# Mutations in an antibody Fv against a DUF6894 protein

The target is a DUF6894 domain-containing protein from Sphingomonadaceae.

Target sequence, whose residues carry no prefix: MPRFFFHVHNGHGETHDDEGLDLPGQSHARSVAIDSIRSILAEEARHGLIDLQGHIDITEGADVLFTIAFTEAFELKLPVGSNA

Starting Fv, numbered sequentially along the heavy (H:) and light (L:) chains: VH: EVQLQESGPSLVKPSQTLSLTCSVTGDSISSQRASWIRKFPGNKLEYMGYITSRGSTYYHPSLKSRISITRDTSKNQYYLQLNSVTTEDTATYYCARRQFKYWGQGTSVTVSS VL: DIVLTQSPATLSVTPGDSVSLSCRASQSVYYLLHWYQQKSHESPRLLIKYANTRESGIPSRFSGSGSGTDFTLSINSVETEDFGMYFCQQRGIFLQTFGGGTKLEIK

In silico complex, binder last:
Amino acid sequence: MPRFFFHVHNGHGETHDDEGLDLPGQSHARSVAIDSIRSILAEEARHGLIDLQGHIDITEGADVLFTIAFTEAFELKLPVGSNA
Amino acid sequence: EVQLQESGPSLVKPSQTLSLTCSVTGDSISSQRASWIRKFPGNKLEYMGYITSRGSTYYHPSLKSRISITRDTSKNQYYLQLNSVTTEDTATYYCARRQFKYWGQGTSVTVSS
Amino acid sequence: DIVLTQSPATLSVTPGDSVSLSCRASQSVYYLLHWYQQKSHESPRLLIKYANTRESGIPSRFSGSGSGTDFTLSINSVETEDFGMYFCQQRGIFLQTFGGGTKLEIK
């Protein structure tokens, strides 16, 4: 299986992925990135924080294959007139 | 030949800071990430967080307010600090490397008055 | 967190028996499910990575199968050194969780 690397960029800077995950293809890597963002933000939400600042760059070797923004993992519905 | 060994106090009082060291031989800590894991009485394993080969950290959200993972590349050591401990932090603490292939032997820590 | 539910909690067998241990995830973890053995007073030992890939040096009587949410560790012809605790683990980008364990004990 090819190995994909997930480099995280958020308010704390870059967390470089030096291990990677073995996955069948880019579709799986996209799903893992989305599910991982959902899992961590759900857990942080249990402690009173929803911070959507950031993205994950997915690489295979040196090239960025695609990027997932944290906001892409959710559909947000806000009250009418909210100042988001 | 890669070997990890945890060390630190076996007894810590509530509200104090738990400080542990993971010493690595046979490999440079700059080459791979390391994780800290603990096992509670009753055999429940809990992942705590990691530090990357570049020194960036990630912490489990339930511990984020109390945990710090650091390293000293010149001593080839990782460090765990856990602030404001309670009796619920009583556990055996492990460090692990290379996608959890290599584990230390564990160090038992009791939090008690 | 993704919850991993292992069953049975305890499995009593005679050496030579073949057994299967179950790990069920609360949501799909794809193939990102790993198996560990921990004997009394020892650290965990990686057995199977990515659901079905045996780690180097692990006897061929150990095998893993499954994907998504349902995973199985199989031990063909249990040997006396196989008794102990068995844990499954899922590894994501951020969060990693372990199952509650299955104790394999001599009948």

All structures and outcomes here come from computation, and none has been measured experimentally.

## L:Arg91→Lys

L:Arg91→Lys in CDR-L3 leaves predicted binding essentially unchanged. Arginine only grazes target Leu21, and lysine, also long and positive, merely brushes Glu19 and Leu21. L:Ile93 gains a backbone hydrogen bond to Ser36 without evident benefit. The starting Fv remains the working design.

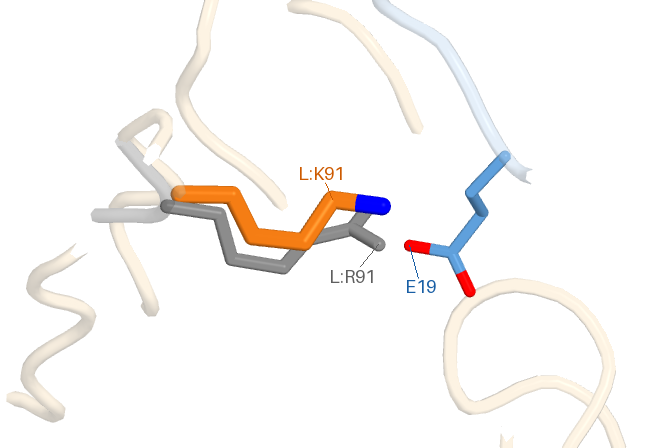
L:Arg91→Lys near Glu19, with the old side chain gray, the new one orange and target residues blue. Only one of the repeated predictions is pictured each time, with dashes for its possible hydrogen bonds; the text goes by what most predictions agree on, which may be fewer bonds.

## L:Phe94→Tyr

With L:Phe94→Tyr, the Fv is a poorer predicted binder. This CDR-L3 phenylalanine packs against target Val8, Ser36, Ile40 and Ile56, whereas tyrosine retains only Val8 and Ile40. The added hydroxyl probably suits this largely hydrophobic patch badly.

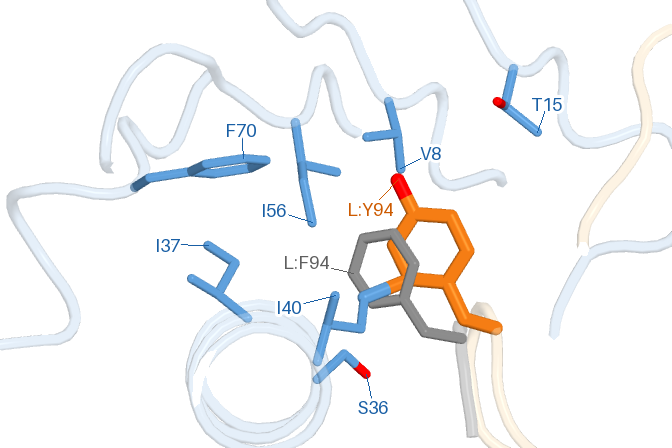
L:Phe94→Tyr among target Val8, Ser36, Ile40 and Ile56.

## H:Ser53→Asn and L:Phe94→Leu

Together, H:Ser53→Asn and L:Phe94→Leu are predicted to destabilize the complex. In CDR-H2, H:Ser53 hydrogen-bonds to target Asp18 through both backbone and side chain, and asparagine keeps only the backbone bond. Leucine holds Val8 and Ile40 but exchanges Ser36 and Ile56 for Thr15. This variant alone cannot apportion the loss.

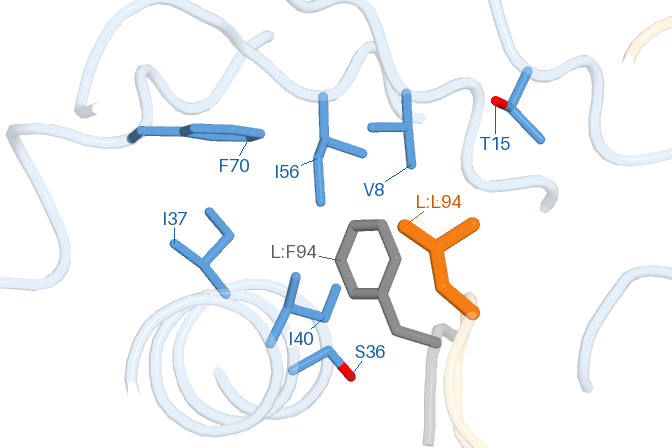
L:Phe94→Leu with target Val8, Thr15, Ser36, Ile40 and Ile56.

## H:Arg54→Tyr and L:Phe94→Leu

Combining H:Arg54→Tyr with L:Phe94→Leu gives a much poorer predicted binder. Tyrosine in CDR-H2 still rests against target His16, but lacks arginine's hydrogen bond to it and removes a positive charge near an acidic loop. Leucine contacts only Val8 and Ile40, and CDR-L1 loses its packing on Leu23 and Pro24.

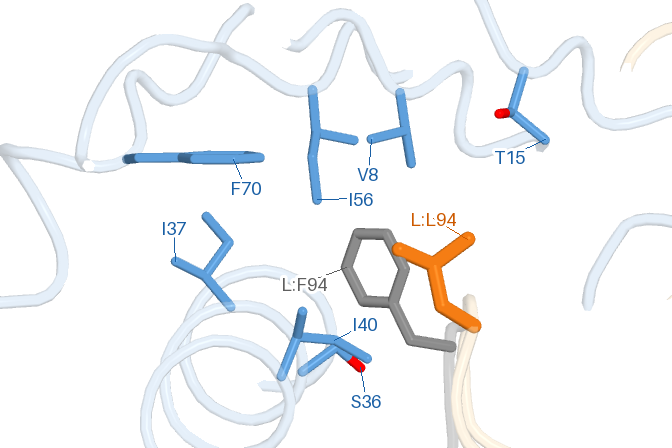
L:Phe94→Leu beside target Val8 and Ile40.

## H:Arg54→Tyr and L:Tyr30→Leu

The variant carrying H:Arg54→Tyr and L:Tyr30→Leu is predicted to destabilize the complex. The hydrogen bond to target His16 again disappears. In CDR-L1, L:Tyr30 lies against helical Ser31 and Val32 and hydrogen-bonds to Asp35, while the shorter, nonpolar leucine hardly reaches the helix. Either change could be responsible.

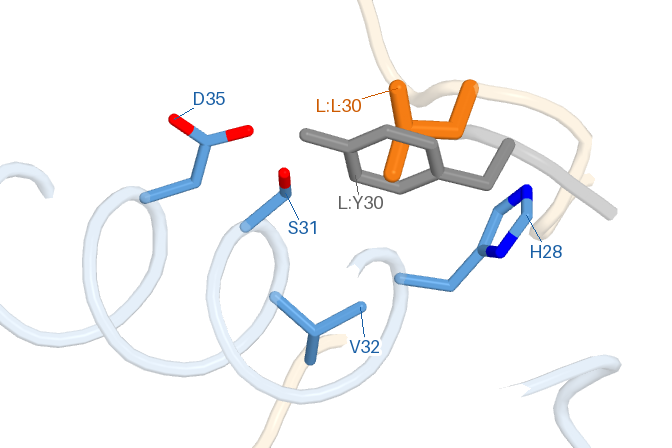
L:Tyr30→Leu facing target His28, Ser31, Val32 and Asp35.

## L:Phe94→Leu

On its own, L:Phe94→Leu is predicted to leave the complex about as stable as before, and it is not adopted. Leucine packs on target Val8, Thr15 and Ile40, so a nonpolar side chain seems sufficient without an aromatic ring. This points to H:Ser53→Asn and H:Arg54→Tyr as the likelier causes of the earlier losses with this leucine, although neither is tested alone.

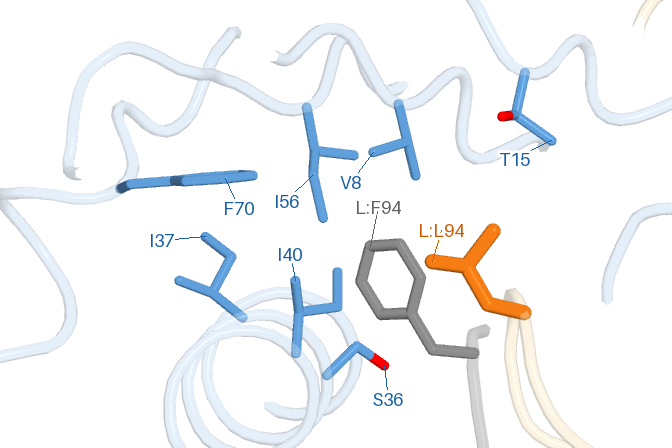
L:Phe94→Leu near target Val8, Thr15, Ile40 and Ile56.

## H:Tyr50→Gln and L:Arg91→Tyr

A poorer predicted binder results from H:Tyr50→Gln with L:Arg91→Tyr. In CDR-H2, H:Tyr50 skims target Thr15, and glutamine makes no consistent contact. L:Tyr91 packs more closely on Leu21 than arginine does. Meanwhile, H:Arg33 in CDR-H1 gains a backbone hydrogen bond to Glu19 but loses its salt bridge to Asp18, which may outweigh the gains.

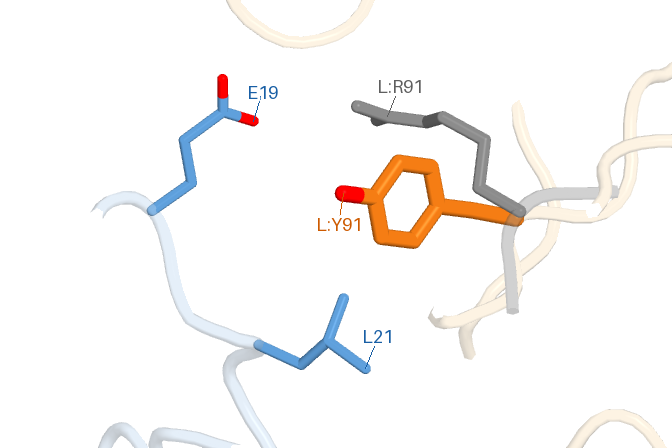
L:Arg91→Tyr next to target Glu19 and Leu21.

## H:Ser53→Gln and H:Tyr58→Trp

H:Ser53→Gln and H:Tyr58→Trp, both in CDR-H2, are jointly predicted to destabilize the complex. Glutamine touches target Asp18 without any of serine's hydrogen bonding, and H:Gln99 in CDR-H3 loses its backbone bond to Glu19. Tryptophan packs on Ile40 as tyrosine does. The contacts suggest a loosened hold on the acidic loop, though the mutations are not separated.

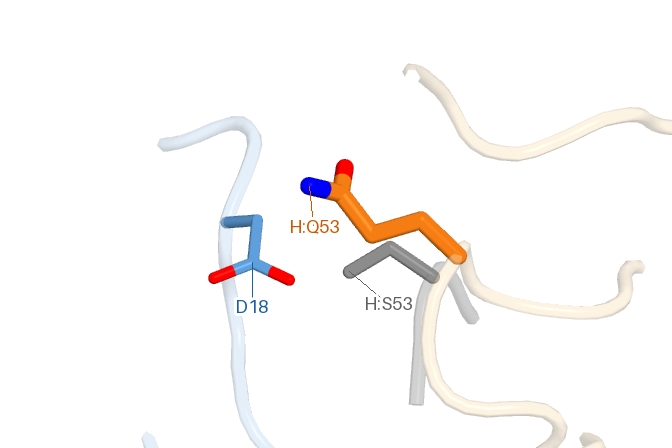
H:Ser53→Gln beside target Asp18.

## H:Thr52→Asn and L:Arg91→Gly

The pair H:Thr52→Asn and L:Arg91→Gly is predicted to stabilize the complex. Threonine in CDR-H2 sits loosely by target Thr15, His16 and Asp18, whereas asparagine's amide forms a hydrogen bond to the His16 backbone. Glycine removes a bulky, charged side chain that makes little contact, and it too only grazes Leu21.

Elsewhere, L:Tyr30 gains packing on His28, while L:Leu32 loses Val32 and L:Phe94 loses Ser36. The new hydrogen bond is a plausible source of the improvement, but neither mutation can be credited alone. Both enter the working design.

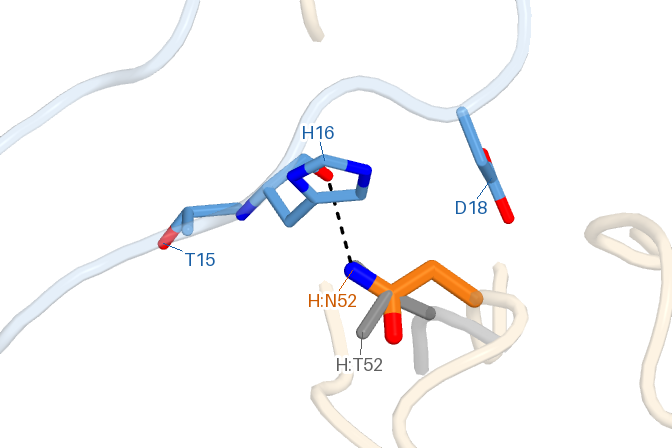
H:Thr52→Asn with target Thr15, His16 and Asp18.

## H:Asn52→Lys and H:Ser53→Arg

Introducing H:Asn52→Lys and H:Ser53→Arg is predicted to destabilize the complex severely. The Fv adopts a different pose, in which lysine forms a salt bridge with target Asp17 and arginine contacts Glu19. The original hydrogen bonds from these positions to His16 and Asp18 are gone. Positive charge complements this loop, but these long side chains apparently cannot reproduce the close fit of the short ones.

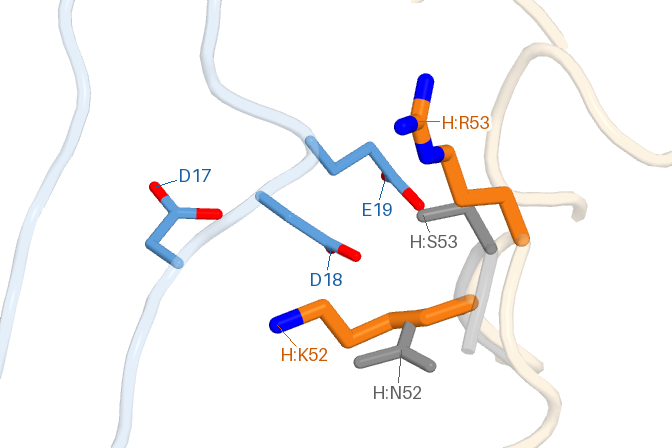
H:Asn52→Lys and H:Ser53→Arg by target Asp17, Asp18 and Glu19, with the old binder laid onto the new pose.

## H:Ser53→Phe

H:Ser53→Phe alone makes a far poorer predicted binder. The ring packs on target His16 and Asp18 and the backbone hydrogen bond survives, but the side-chain bond to Asp18 is lost. Every replacement at H:53 forfeits that bond, which suggests that a small hydroxyl suits this carboxylate better than added bulk.

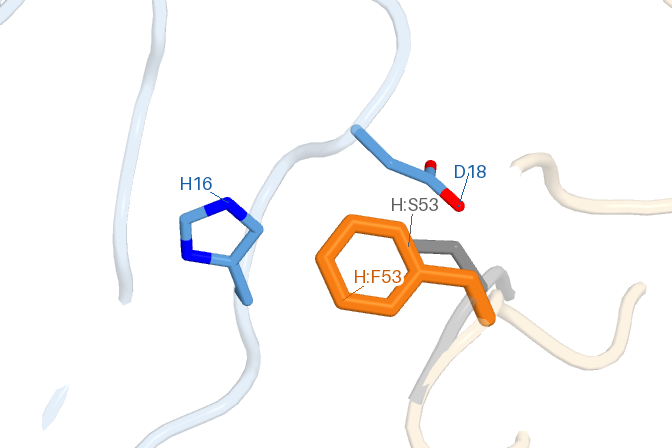
H:Ser53→Phe against target His16 and Asp18.

## L:Tyr31→Trp and L:Tyr50→Leu

With L:Tyr31→Trp and L:Tyr50→Leu, the Fv is a much poorer predicted binder. In the working design, L:Tyr31 in CDR-L1 packs on target Pro24, and L:Tyr50 in CDR-L2 packs on Met1, Leu21 and Asp22 and hydrogen-bonds to the Asp22 backbone. Leucine's side chain cannot make that bond, and tryptophan adds bulk. The variant has no reliable modelled pose, so its contacts cannot explain the result.

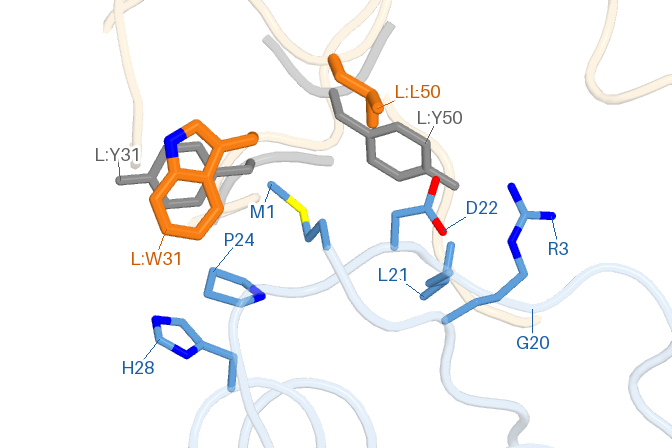
L:Tyr31→Trp and L:Tyr50→Leu near target Met1, Leu21, Asp22 and Pro24.

## L:Tyr31→Asn

The single mutation L:Tyr31→Asn yields a better predicted binder. Asparagine gives up tyrosine's packing on target Pro24 and instead hydrogen-bonds to the backbone of Asp22, which L:Tyr50 also engages. L:Tyr50 loses contact with Met1. A short amide that reaches the loop's backbone appears more useful here than a large ring, and the mutation joins the working design.

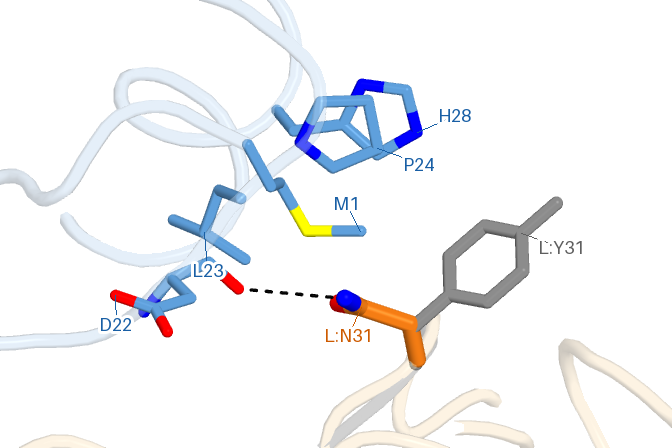
L:Tyr31→Asn alongside target Asp22, Leu23 and Pro24.

## L:Ile93→Val

L:Ile93→Val in CDR-L3 has little effect on predicted stability. Valine, shorter by one carbon, keeps the packing on target Phe6 and Ser36 but no longer reaches Val32. Either branched hydrophobic residue seems adequate, and the working design retains isoleucine.

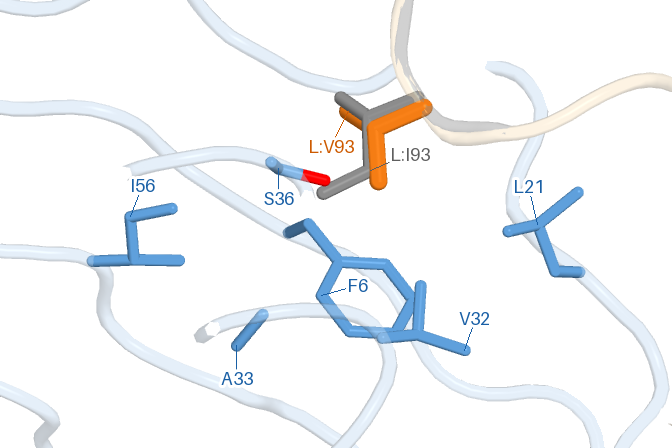
L:Ile93→Val among target Phe6, Val32 and Ser36.

## L:Leu32→Phe

L:Leu32→Phe is predicted to destabilize the complex strongly. This CDR-L1 leucine packs against target Leu21 and Leu23, and with phenylalanine the Fv cannot be placed on the target with confidence. The larger, rigid ring may not fit, although no contacts are available to confirm this.

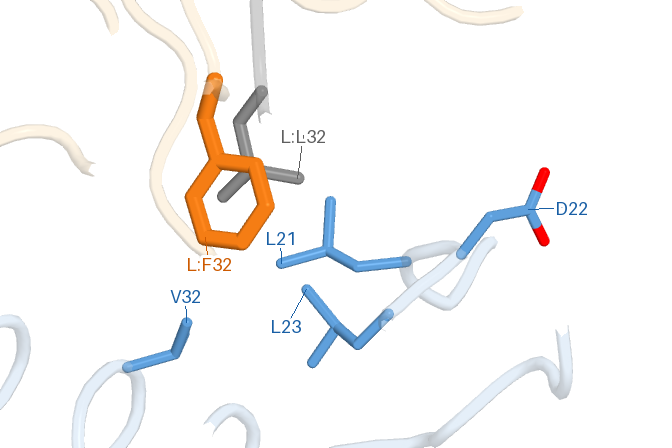
L:Leu32→Phe by target Leu21, Leu23 and Val32.

## L:Tyr50→Arg

The L:Tyr50→Arg variant is a far poorer predicted binder. Arginine forms a salt bridge with target Asp22 but loses tyrosine's hydrogen bond to that residue's backbone. The bonds from L:Asn31 to Asp22 and from H:Gln99 to Glu19 also disappear, and new packing on Ala33 and Ile40 elsewhere does not compensate. Tyrosine probably helps hold the loop in register for neighboring contacts.

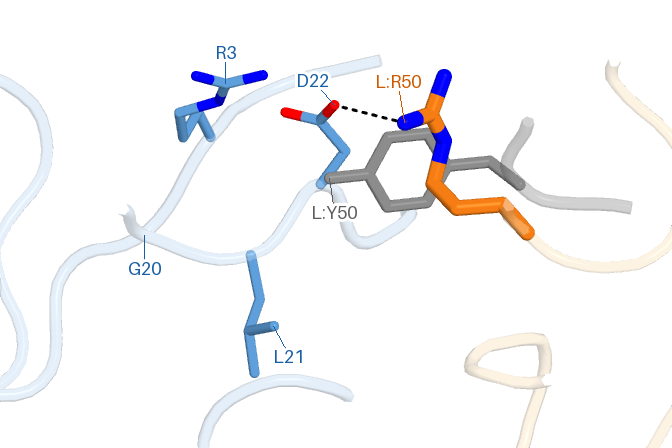
L:Tyr50→Arg with target Arg3, Gly20, Leu21 and Asp22.

## The final design

The best design carries H:Thr52→Asn, L:Arg91→Gly and L:Tyr31→Asn. It is a far better predicted binder than the starting Fv, and its interface is modelled with confidence.

Final sequence: VH: EVQLQESGPSLVKPSQTLSLTCSVTGDSISSQRASWIRKFPGNKLEYMGYINSRGSTYYHPSLKSRISITRDTSKNQYYLQLNSVTTEDTATYYCARRQFKYWGQGTSVTVSS VL: DIVLTQSPATLSVTPGDSVSLSCRASQSVYNLLHWYQQKSHESPRLLIKYANTRESGIPSRFSGSGSGTDFTLSINSVETEDFGMYFCQQGGIFLQTFGGGTKLEIK

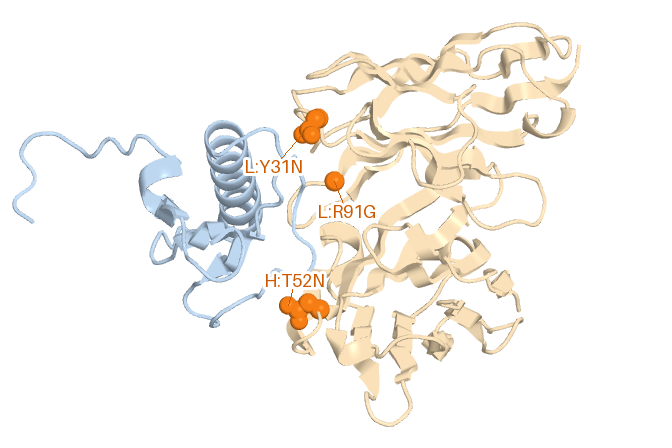
The final complex, with the target pale blue, the binder pale orange and side chains that differ from the start shown as orange spheres.

## What the target wants from a binder

Along the acidic loop from Glu14 to Asp22, the predictions favor closely fitted hydrogen bonds, especially to the target's backbone. Asparagine at H:52 and L:31 reaches the backbones of His16 and Asp22, respectively. Serine at H:53 holds Asp18, tyrosine at L:50 holds Asp22, and H:Gln99 engages Glu19 and Gly20. Positive charge is accommodated at H:Arg33, which pairs with Asp17 and Asp18, and at H:Arg54, which pairs with Glu14 in the final model.

On the adjoining hydrophobic surface, the predictions favor nonpolar side chains of limited size: leucine at L:32 against Leu21 and Leu23, isoleucine or valine at L:93 against Phe6, and phenylalanine or leucine at L:94 against Val8 and Ile40. L:Tyr30 combines packing on the helix with a hydrogen bond to Asp35, while L:91 appears to need no side chain.

The predictions disfavor larger residues at H:53, phenylalanine at L:32 and a hydroxyl on the ring at L:94. They also disfavor trading established hydrogen bonds for new salt bridges, as at H:52 and L:50, even though the target's loop is acidic.